Tuning a minibinder against an HTH HARE-type domain

The starting design is a 70-residue minibinder with three helices. Its target is an HTH HARE-type domain-containing protein from Actinomycetota, possibly just one domain of it. All structures and binding outcomes here are computed, and none has been checked by experiment.

Target sequence: MSDAVELANPDEVVLAQEYLNLKGRVSEGRERADRLRRLAEHLDEQASKDEHALNELEGALGMAAQLQIEQLDKELGGKRLQEIAVEVLSREVKPGQAVHYRDWYALLRAAGYRARGKDPLASFLAQINRADRIEPVGARSGRYRLRVA

Starting binder: NRRRKRRKFEIFQRALSAFAAALELAGDDEELFDLAMTSFQADLAAGGITEDEKDLFLELGDNPSDDDFD

Backbone model:
Amino acid sequence: MSDAVELANPDEVVLAQEYLNLKGRVSEGRERADRLRRLAEHLDEQASKDEHALNELEGALGMAAQLQIEQLDKELGGKRLQEIAVEVLSREVKPGQAVHYRDWYALLRAAGYRARGKDPLASFLAQINRADRIEPVGARSGRYRLRVA
Amino acid sequence: NRRRKRRKFEIFQRALSAFAAALELAGDDEELFDLAMTSFQADLAAGGITEDEKDLFLELGDNPSDDDFD
């Protein structure tokens, strides 16, 4: 009988192989995660440097960027966006007068508001098409007005 | 279910991004604007997104937390 008697039975060999395989997969997974984390940190550093350079350039160009920053505090989404958009339209445009949706959003921006999200103008449009008090003018114009009650 | 609502949000975000791109291409062209609007509404319908879900997703913007899908 060889000294190989200490070799595990077939079930123990299979379990040992599974253990080593899983251990290797854990180690590889952790190394991959660490590399990704380091890459993310590097990208954050590059963005911070670019942001600093941008701020210095904006300072040299004057006050315009600071006015935009002051307006960013008034983000709107959902039904609140719709409510404010209708209120701005009723205040700034004569009853019955049509406005293009880009000009309407510009009025919203001038009043100190913006739509939430990466695509603010699209978000604005998506929400105002639910507004009961608003009707499109012409089938294909992108122009809107307050409904006449 | 939270997983189903998050999947709908992802569908919504993709549709909204496509809508934004279509609006940029349309500019002031009325026929292209109509097509963009119709296409966006079709995308939402295909995703099974209700009007109430659209309201919610627009309120969330592009950076929701996990708790927003309760």

The binder's first two helices lay L16, F19, L23, F33, M37 and F40 against a target helix carrying A122, L125 and A126. Its third helix adds L58 and reaches the target's R130 with E51, K54 and D55. At each step, a script mutates the best design so far, called the reference, and the variant is compared with it. Mutated residues always belong to the binder, and the residues they touch belong to the target.

Step 1 combines S17->R, L23->F, G27->T and L58->Q. L23 rests on A122 and L125 and hydrogen bonds to R102 through its backbone, while L58 lies against S123, A126 and Q127. S17 grazes D119, and G27 grazes Y101 and R102. Predicted binding is weaker, and the model cannot place the variant reliably. Altering two interface leucines may be responsible, but their effects cannot be separated from the rest.

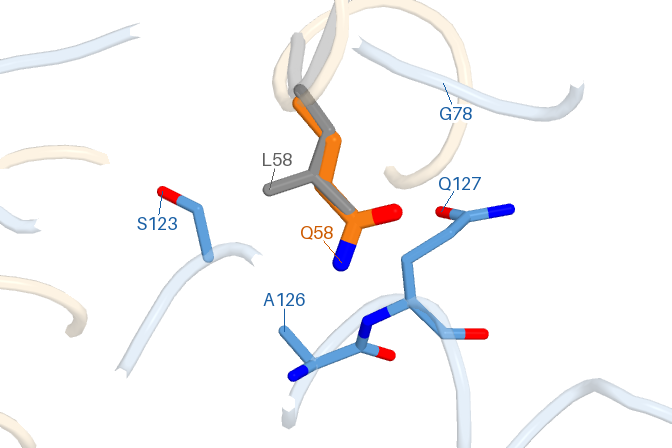
L58->Q overlaid on the reference near target S123, A126 and Q127, with the old side chain gray, the new one orange and target residues blue. Here and below, any dashes link polar atoms that lie close in one sampled model; the text follows the consensus of the predictions, so the two can differ.

Step 2 tries E30->R, E31->A, D55->S and L58->F. E30 touches R140 and S141, E31 has no lasting contact, and L58 sits by A126. D55 touches K79, hydrogen bonds to Q127 and forms a salt bridge with R130. Predicted affinity falls, with no trustworthy pose to inspect. Removing three acids and adding an arginine plausibly suits this positively charged surface poorly.

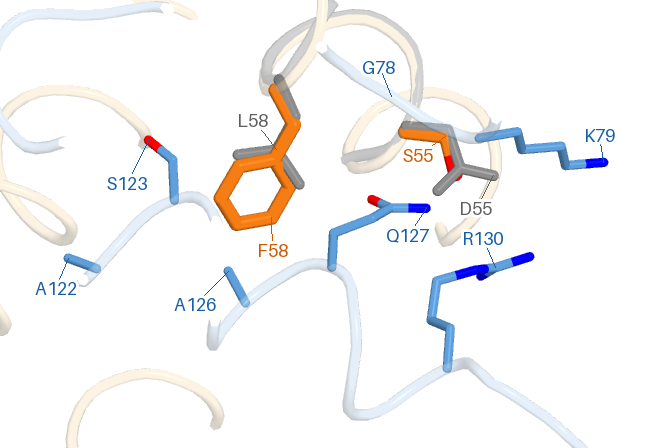
L58->F and D55->S overlaid near target K79, A126, Q127 and R130.

In step 3, E30->R comes with F40->Y, Q41->I and E59->V. E30 lies by R140 and S141, F40 covers A126, Q41 brushes N129, and the backbone of E59 hydrogen bonds to R116. By the model, this variant is less likely to bind, and its placement is uncertain. Negative charge is again lost, though no single mutation can be blamed.

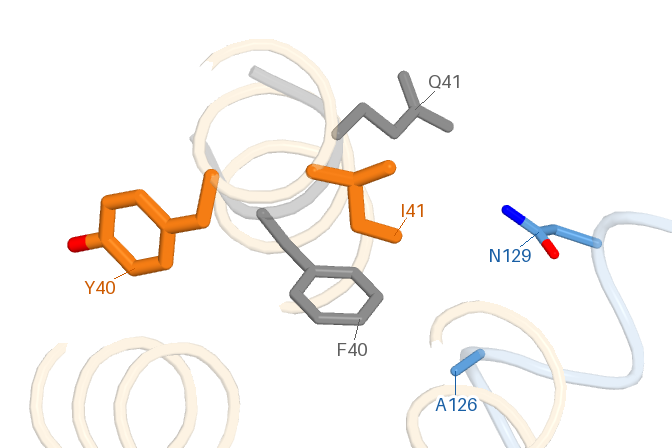
F40->Y and Q41->I overlaid near target A126 and N129.

Step 4 makes L16->Q, E24->D, M37->H and F40->T. L16, M37 and F40 meet A122, L125 and A126 respectively, and E24 only skims R102. The set is predicted to be deleterious and yields no dependable pose. Three hydrophobic side chains become more polar, probably leaving the target's nonpolar patch less well covered.

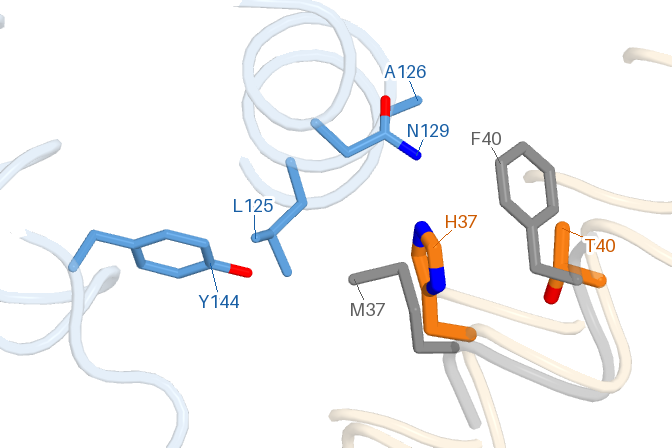
M37->H and F40->T overlaid near target L125, A126 and N129.

Step 5 tests L58->Q alone, replacing the leucine against S123, A126 and Q127. Predicted affinity is lower, and the model finds no convincing way to seat the binder. This mutation could therefore have been enough to spoil step 1. Burying glutamine's amide costs it contact with water, a price leucine does not pay.

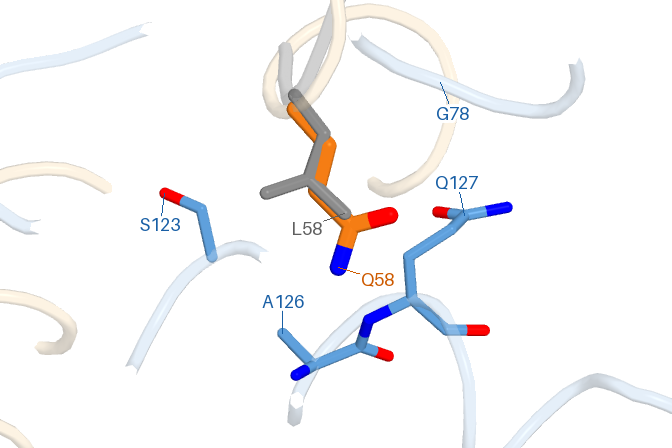
L58->Q overlaid near target G78, S123, A126 and Q127.

Step 6 is E59->K, at the residue whose backbone bonds to R116. Predicted binding weakens, and the pose is unresolved. Lysine has the same backbone groups, so that bond does not explain the result. A likelier cause is the new positive charge near the target's K79, R80 and R116.

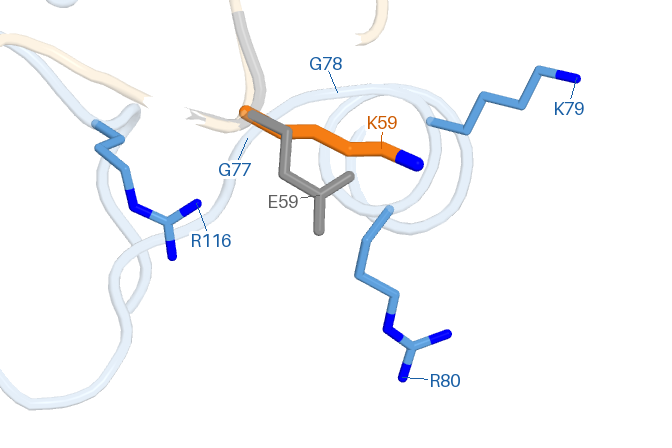
E59->K overlaid near target K79, R80 and R116.

Step 7 brings L16->N, A20->R, K54->E and L60->V. L16 touches A122, A20 touches D119, and L60 just reaches R116. K54 lies against R130 and hydrogen bonds to N129 and the backbone of A126. Predicted affinity drops, with no reliable placement. Asparagine may be too polar at 16, or arginine too bulky at 20, and either could mask the effect of the other mutations.

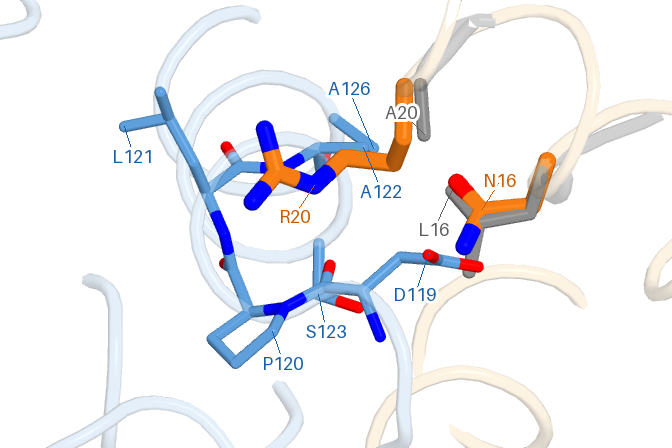
A20->R and L16->N overlaid near target D119 and A122.

Step 8 groups F19->M, L23->V, G27->W and F33->E. F19 and L23 share A122 and L125, F33 meets Y101, L125 and G142, and G27 is at the fringe of Y101 and R102. The model rates this variant less likely to bind and cannot settle on a pose. The cluster around L125 loses two rings and gains a charge, which probably disrupts its fit.

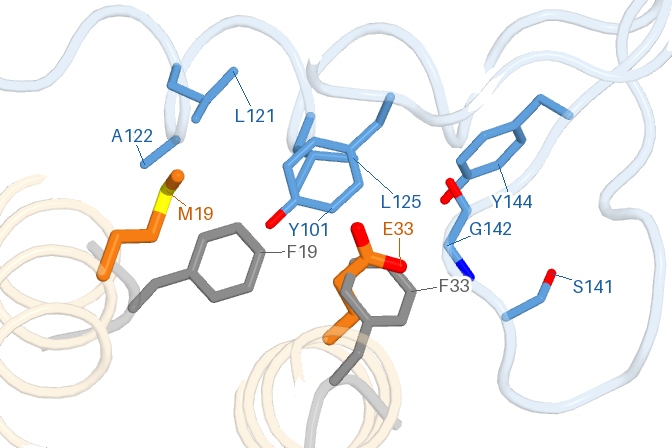
F33->E and F19->M overlaid near target Y101, A122 and L125.

Step 9 consists of D52->L, L58->I, L60->A and D62->H. D52 and L60 lightly touch R130 and R116 respectively, L58 sits on A126 and its neighbors, and D62 meets G117 and K118. Predicted binding is weaker, and the complex is poorly defined. Losing acids beside basic residues could matter, as could isoleucine's branching close to the backbone.

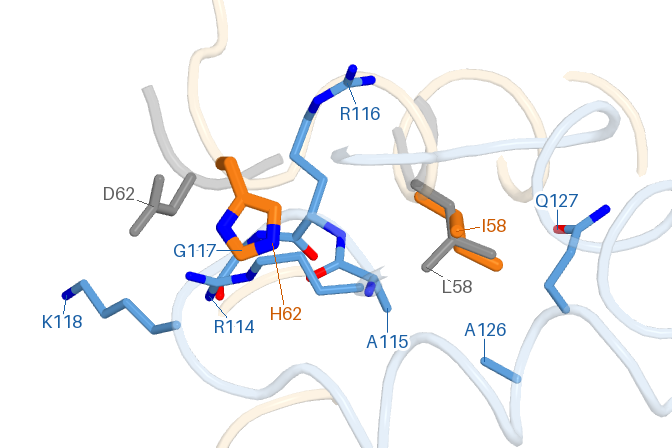
L58->I and D62->H overlaid near target G117, K118, A126 and Q127.

Step 10 isolates F19->S, at the ring resting on A122 and L125. The mutation is predicted to be deleterious, leaving no credible pose. Serine is small and polar, so it likely opens a gap in the hydrophobic contact and may loosen the binder's own core.

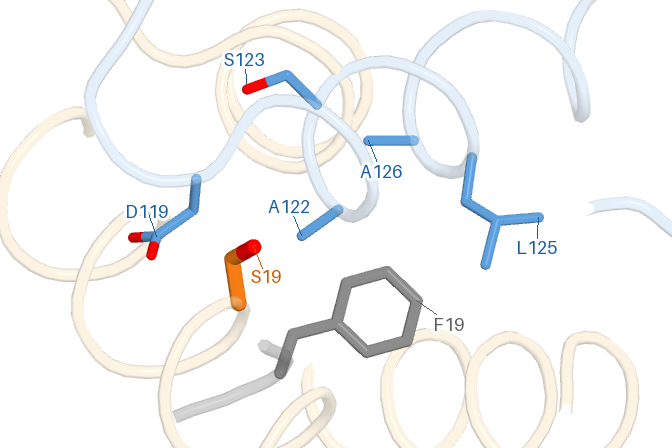
F19->S overlaid near target A122 and L125.

Step 11 returns to the leucine beside S123, A126 and Q127 with L58->D. Predicted affinity falls, and again the binder cannot be placed with confidence. Together with step 5, this suggests that position 58 needs a nonpolar side chain, however many positive charges surround the site.

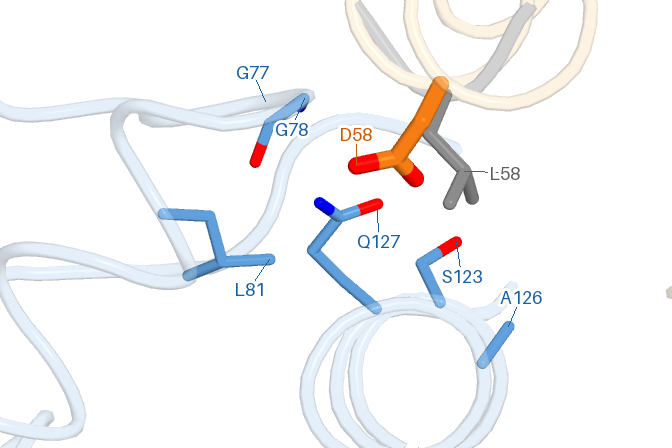
L58->D overlaid near target S123, A126 and Q127.

Step 12 makes K54->Q, changing the lysine that bonds to A126 and N129 and lies against R130. Predicted binding is much stronger, and this variant becomes the reference. Q54 hydrogen bonds to R130 in place of the lysine's contacts. Elsewhere, E59 gains contact with G78, and D55 loses its bond to Q127. Removing a positive charge beside R130 probably relieves repulsion and lets the nearby acids engage the arginine more favorably.

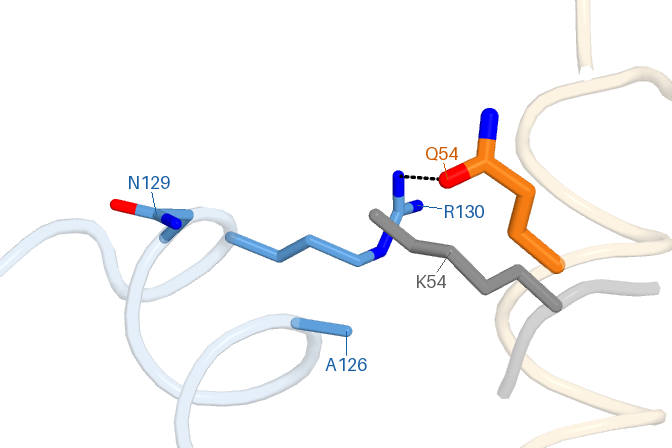
K54->Q with target A126, N129 and R130.

Step 13 applies G27->E, E30->R, L60->I and G61->D. E30 now touches S141, while the others have only glancing contacts: G27 with R102, L60 with R116, and G61 with R116 and G117. Predicted affinity is far lower, with no reliable pose. Loop glycines can adopt backbone shapes that other residues resist, so replacing them may cause strain. The charge reversal at 30 is another suspect.

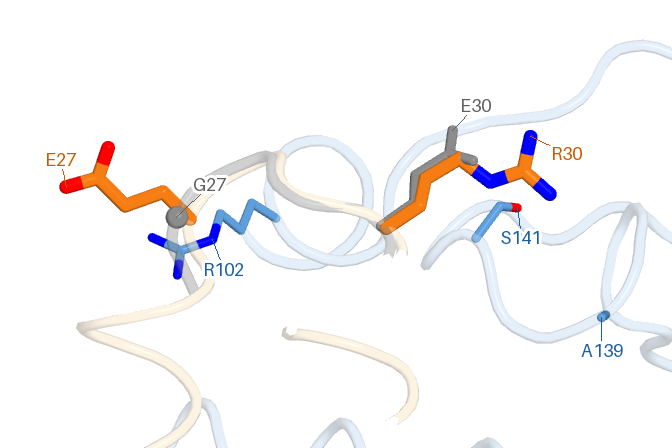
E30->R and G27->E overlaid near target R102, A139 and S141.

Step 14 combines D29->S, D34->P, M37->W and F40->Y. D29 has no persistent contact, D34 touches R140, M37 touches L125 and R140, and F40 covers A126. Predicted affinity rises, and all four mutations are carried forward. S29 stays out of contact, P34 remains against R140, W37 meets N129 and R140, and Y40 still covers A126. S17 gains a hydrogen bond to D119, E59 gains one to the backbone of K79, and L23 reaches Y101.

Tryptophan's broad ring may suit the flat end of the arginine, and proline may stiffen the early part of the second helix, but neither is tested alone. Q54 loses its bond to R130, which hints that removing the lysine mattered more than that bond.

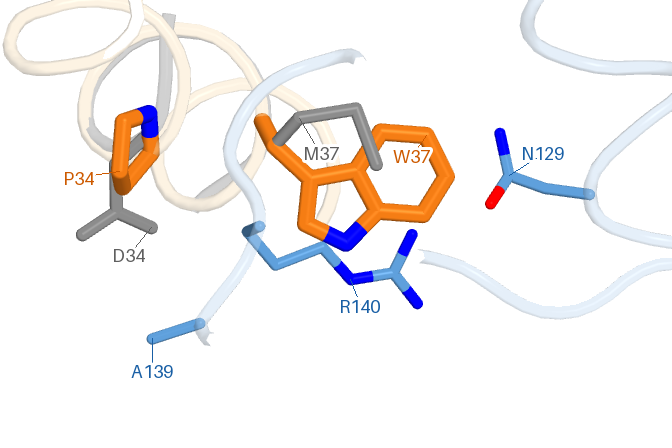
M37->W and D34->P near target N129, A139 and R140, with the old binder overlaid on the new pose.

Step 15 is L25->E, at a leucine that only brushes the target's A40. The mutation is predicted to be beneficial and joins the reference. E25 makes no stable contact, and L23 loses touch with Y101, so direct contacts do not explain the gain. Extra negative charge may help at a distance, or glutamate may simply suit an exposed position better.

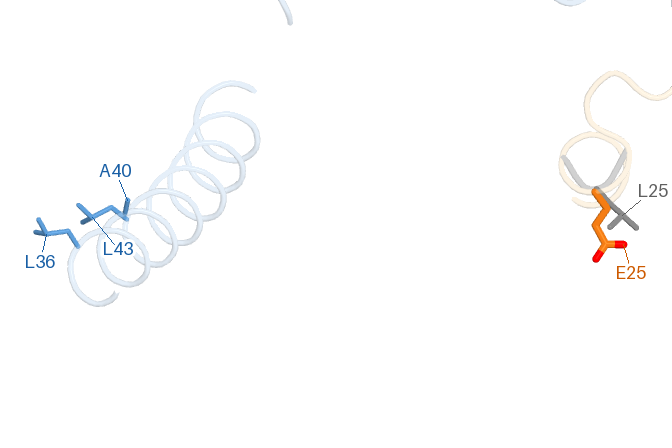
L25->E near target L36, A40 and L43.

Step 16 tries E30->K. In the current reference, E30 touches S141 and forms a salt bridge with R143. Predicted binding is weaker, so the glutamate stays. K30 has no lasting contact, and the same loop loses G27's backbone bond and D28's salt bridge, both to R102. E51 also loses close contact with R130, though Q54 regains its bond there. Repulsion from R143 likely unsettles the loop, which fits the poorer predictions for every variant carrying R30.

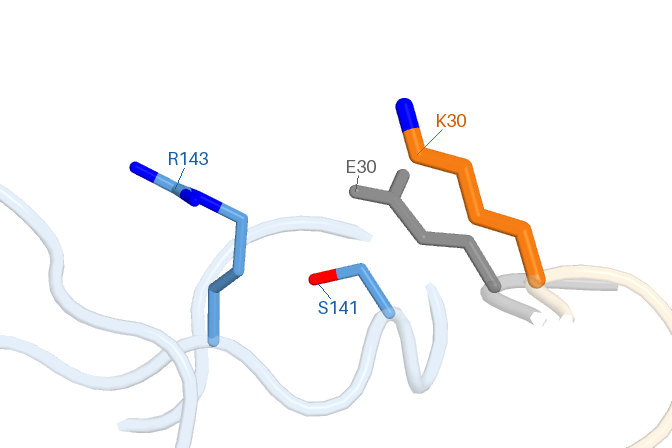
E30->K with target S141 and R143.

Step 17 makes L60->D, where the leucine just grazes R116. By the model, the variant is less likely to bind, and it is set aside. D60 finds no steady partner. The salt bridge from E30 to R143 disappears and E51 sits less closely on R130, while Q54 bonds to R130 again. These distant shifts give no clear cause. Aspartate is a poor helix former and may disturb the binder's own structure.

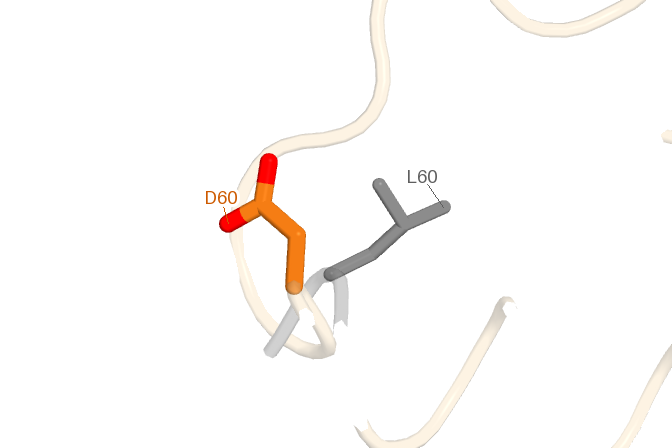
L60->D, with no target residue close enough to be drawn.

Step 18 tries G27->A, L58->I, E59->R and D62->E. G27 bonds to R102 through its backbone, and L58 rests on A126 and Q127. E59 touches G78 and bonds to R116 and the backbone of K79, while D62 touches G117 and bonds to the backbone of K118. Predicted affinity falls sharply. A27 only skims H100, Y101 and R102, but I58 keeps the leucine's partners. R59 touches G77 and retains the R116 bond while losing the one to K79, and E62 touches K118 without bonding. S17's bond to D119 and E30's close contact with R143 also go. The lost hydrogen bonds and a positive charge at 59, as in step 6, probably share the blame.

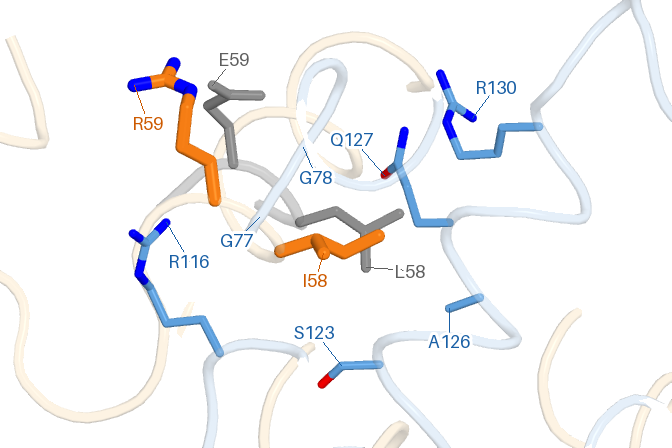
L58->I and E59->R with target G77, R116, A126 and Q127.

The best design overall is the one from step 15, carrying L25->E, D29->S, D34->P, M37->W, F40->Y and K54->Q. Its predicted binding is far stronger than the starting design's, and the model is confident in its interface.

Final binder: NRRRKRRKFEIFQRALSAFAAALEEAGDSEELFPLAWTSYQADLAAGGITEDEQDLFLELGDNPSDDDFD

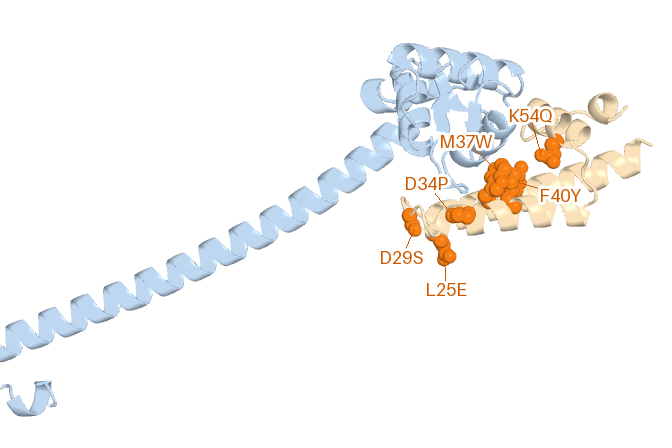
The final complex, with the target pale blue, the binder pale orange and side chains that differ from the start as orange spheres.

For this target, the predictions favor a hydrophobic center with an acidic rim. The binder's L16, F19, L23, F33, Y40 and L58 cover the target helix around A122, L125 and A126, with the clearest evidence for keeping bulky nonpolar side chains at 19 and 58. P34 and W37 against R140 are supported only as part of a group.

Around the rim, the favored design pairs the binder's D28 with R102, E30 with R143, and E51 and D55 with R130. Its S17, G27, E59 and D62 supply hydrogen bonds, and neutral glutamine is preferred to lysine at 54. The predictions argue against positive charges at 30, 54 and 59, polar replacements in the center and, more tentatively, replacing the loop glycines. Added acid depends on position: glutamate is predicted to help at 25, while aspartate is predicted to hurt at 58 and 60.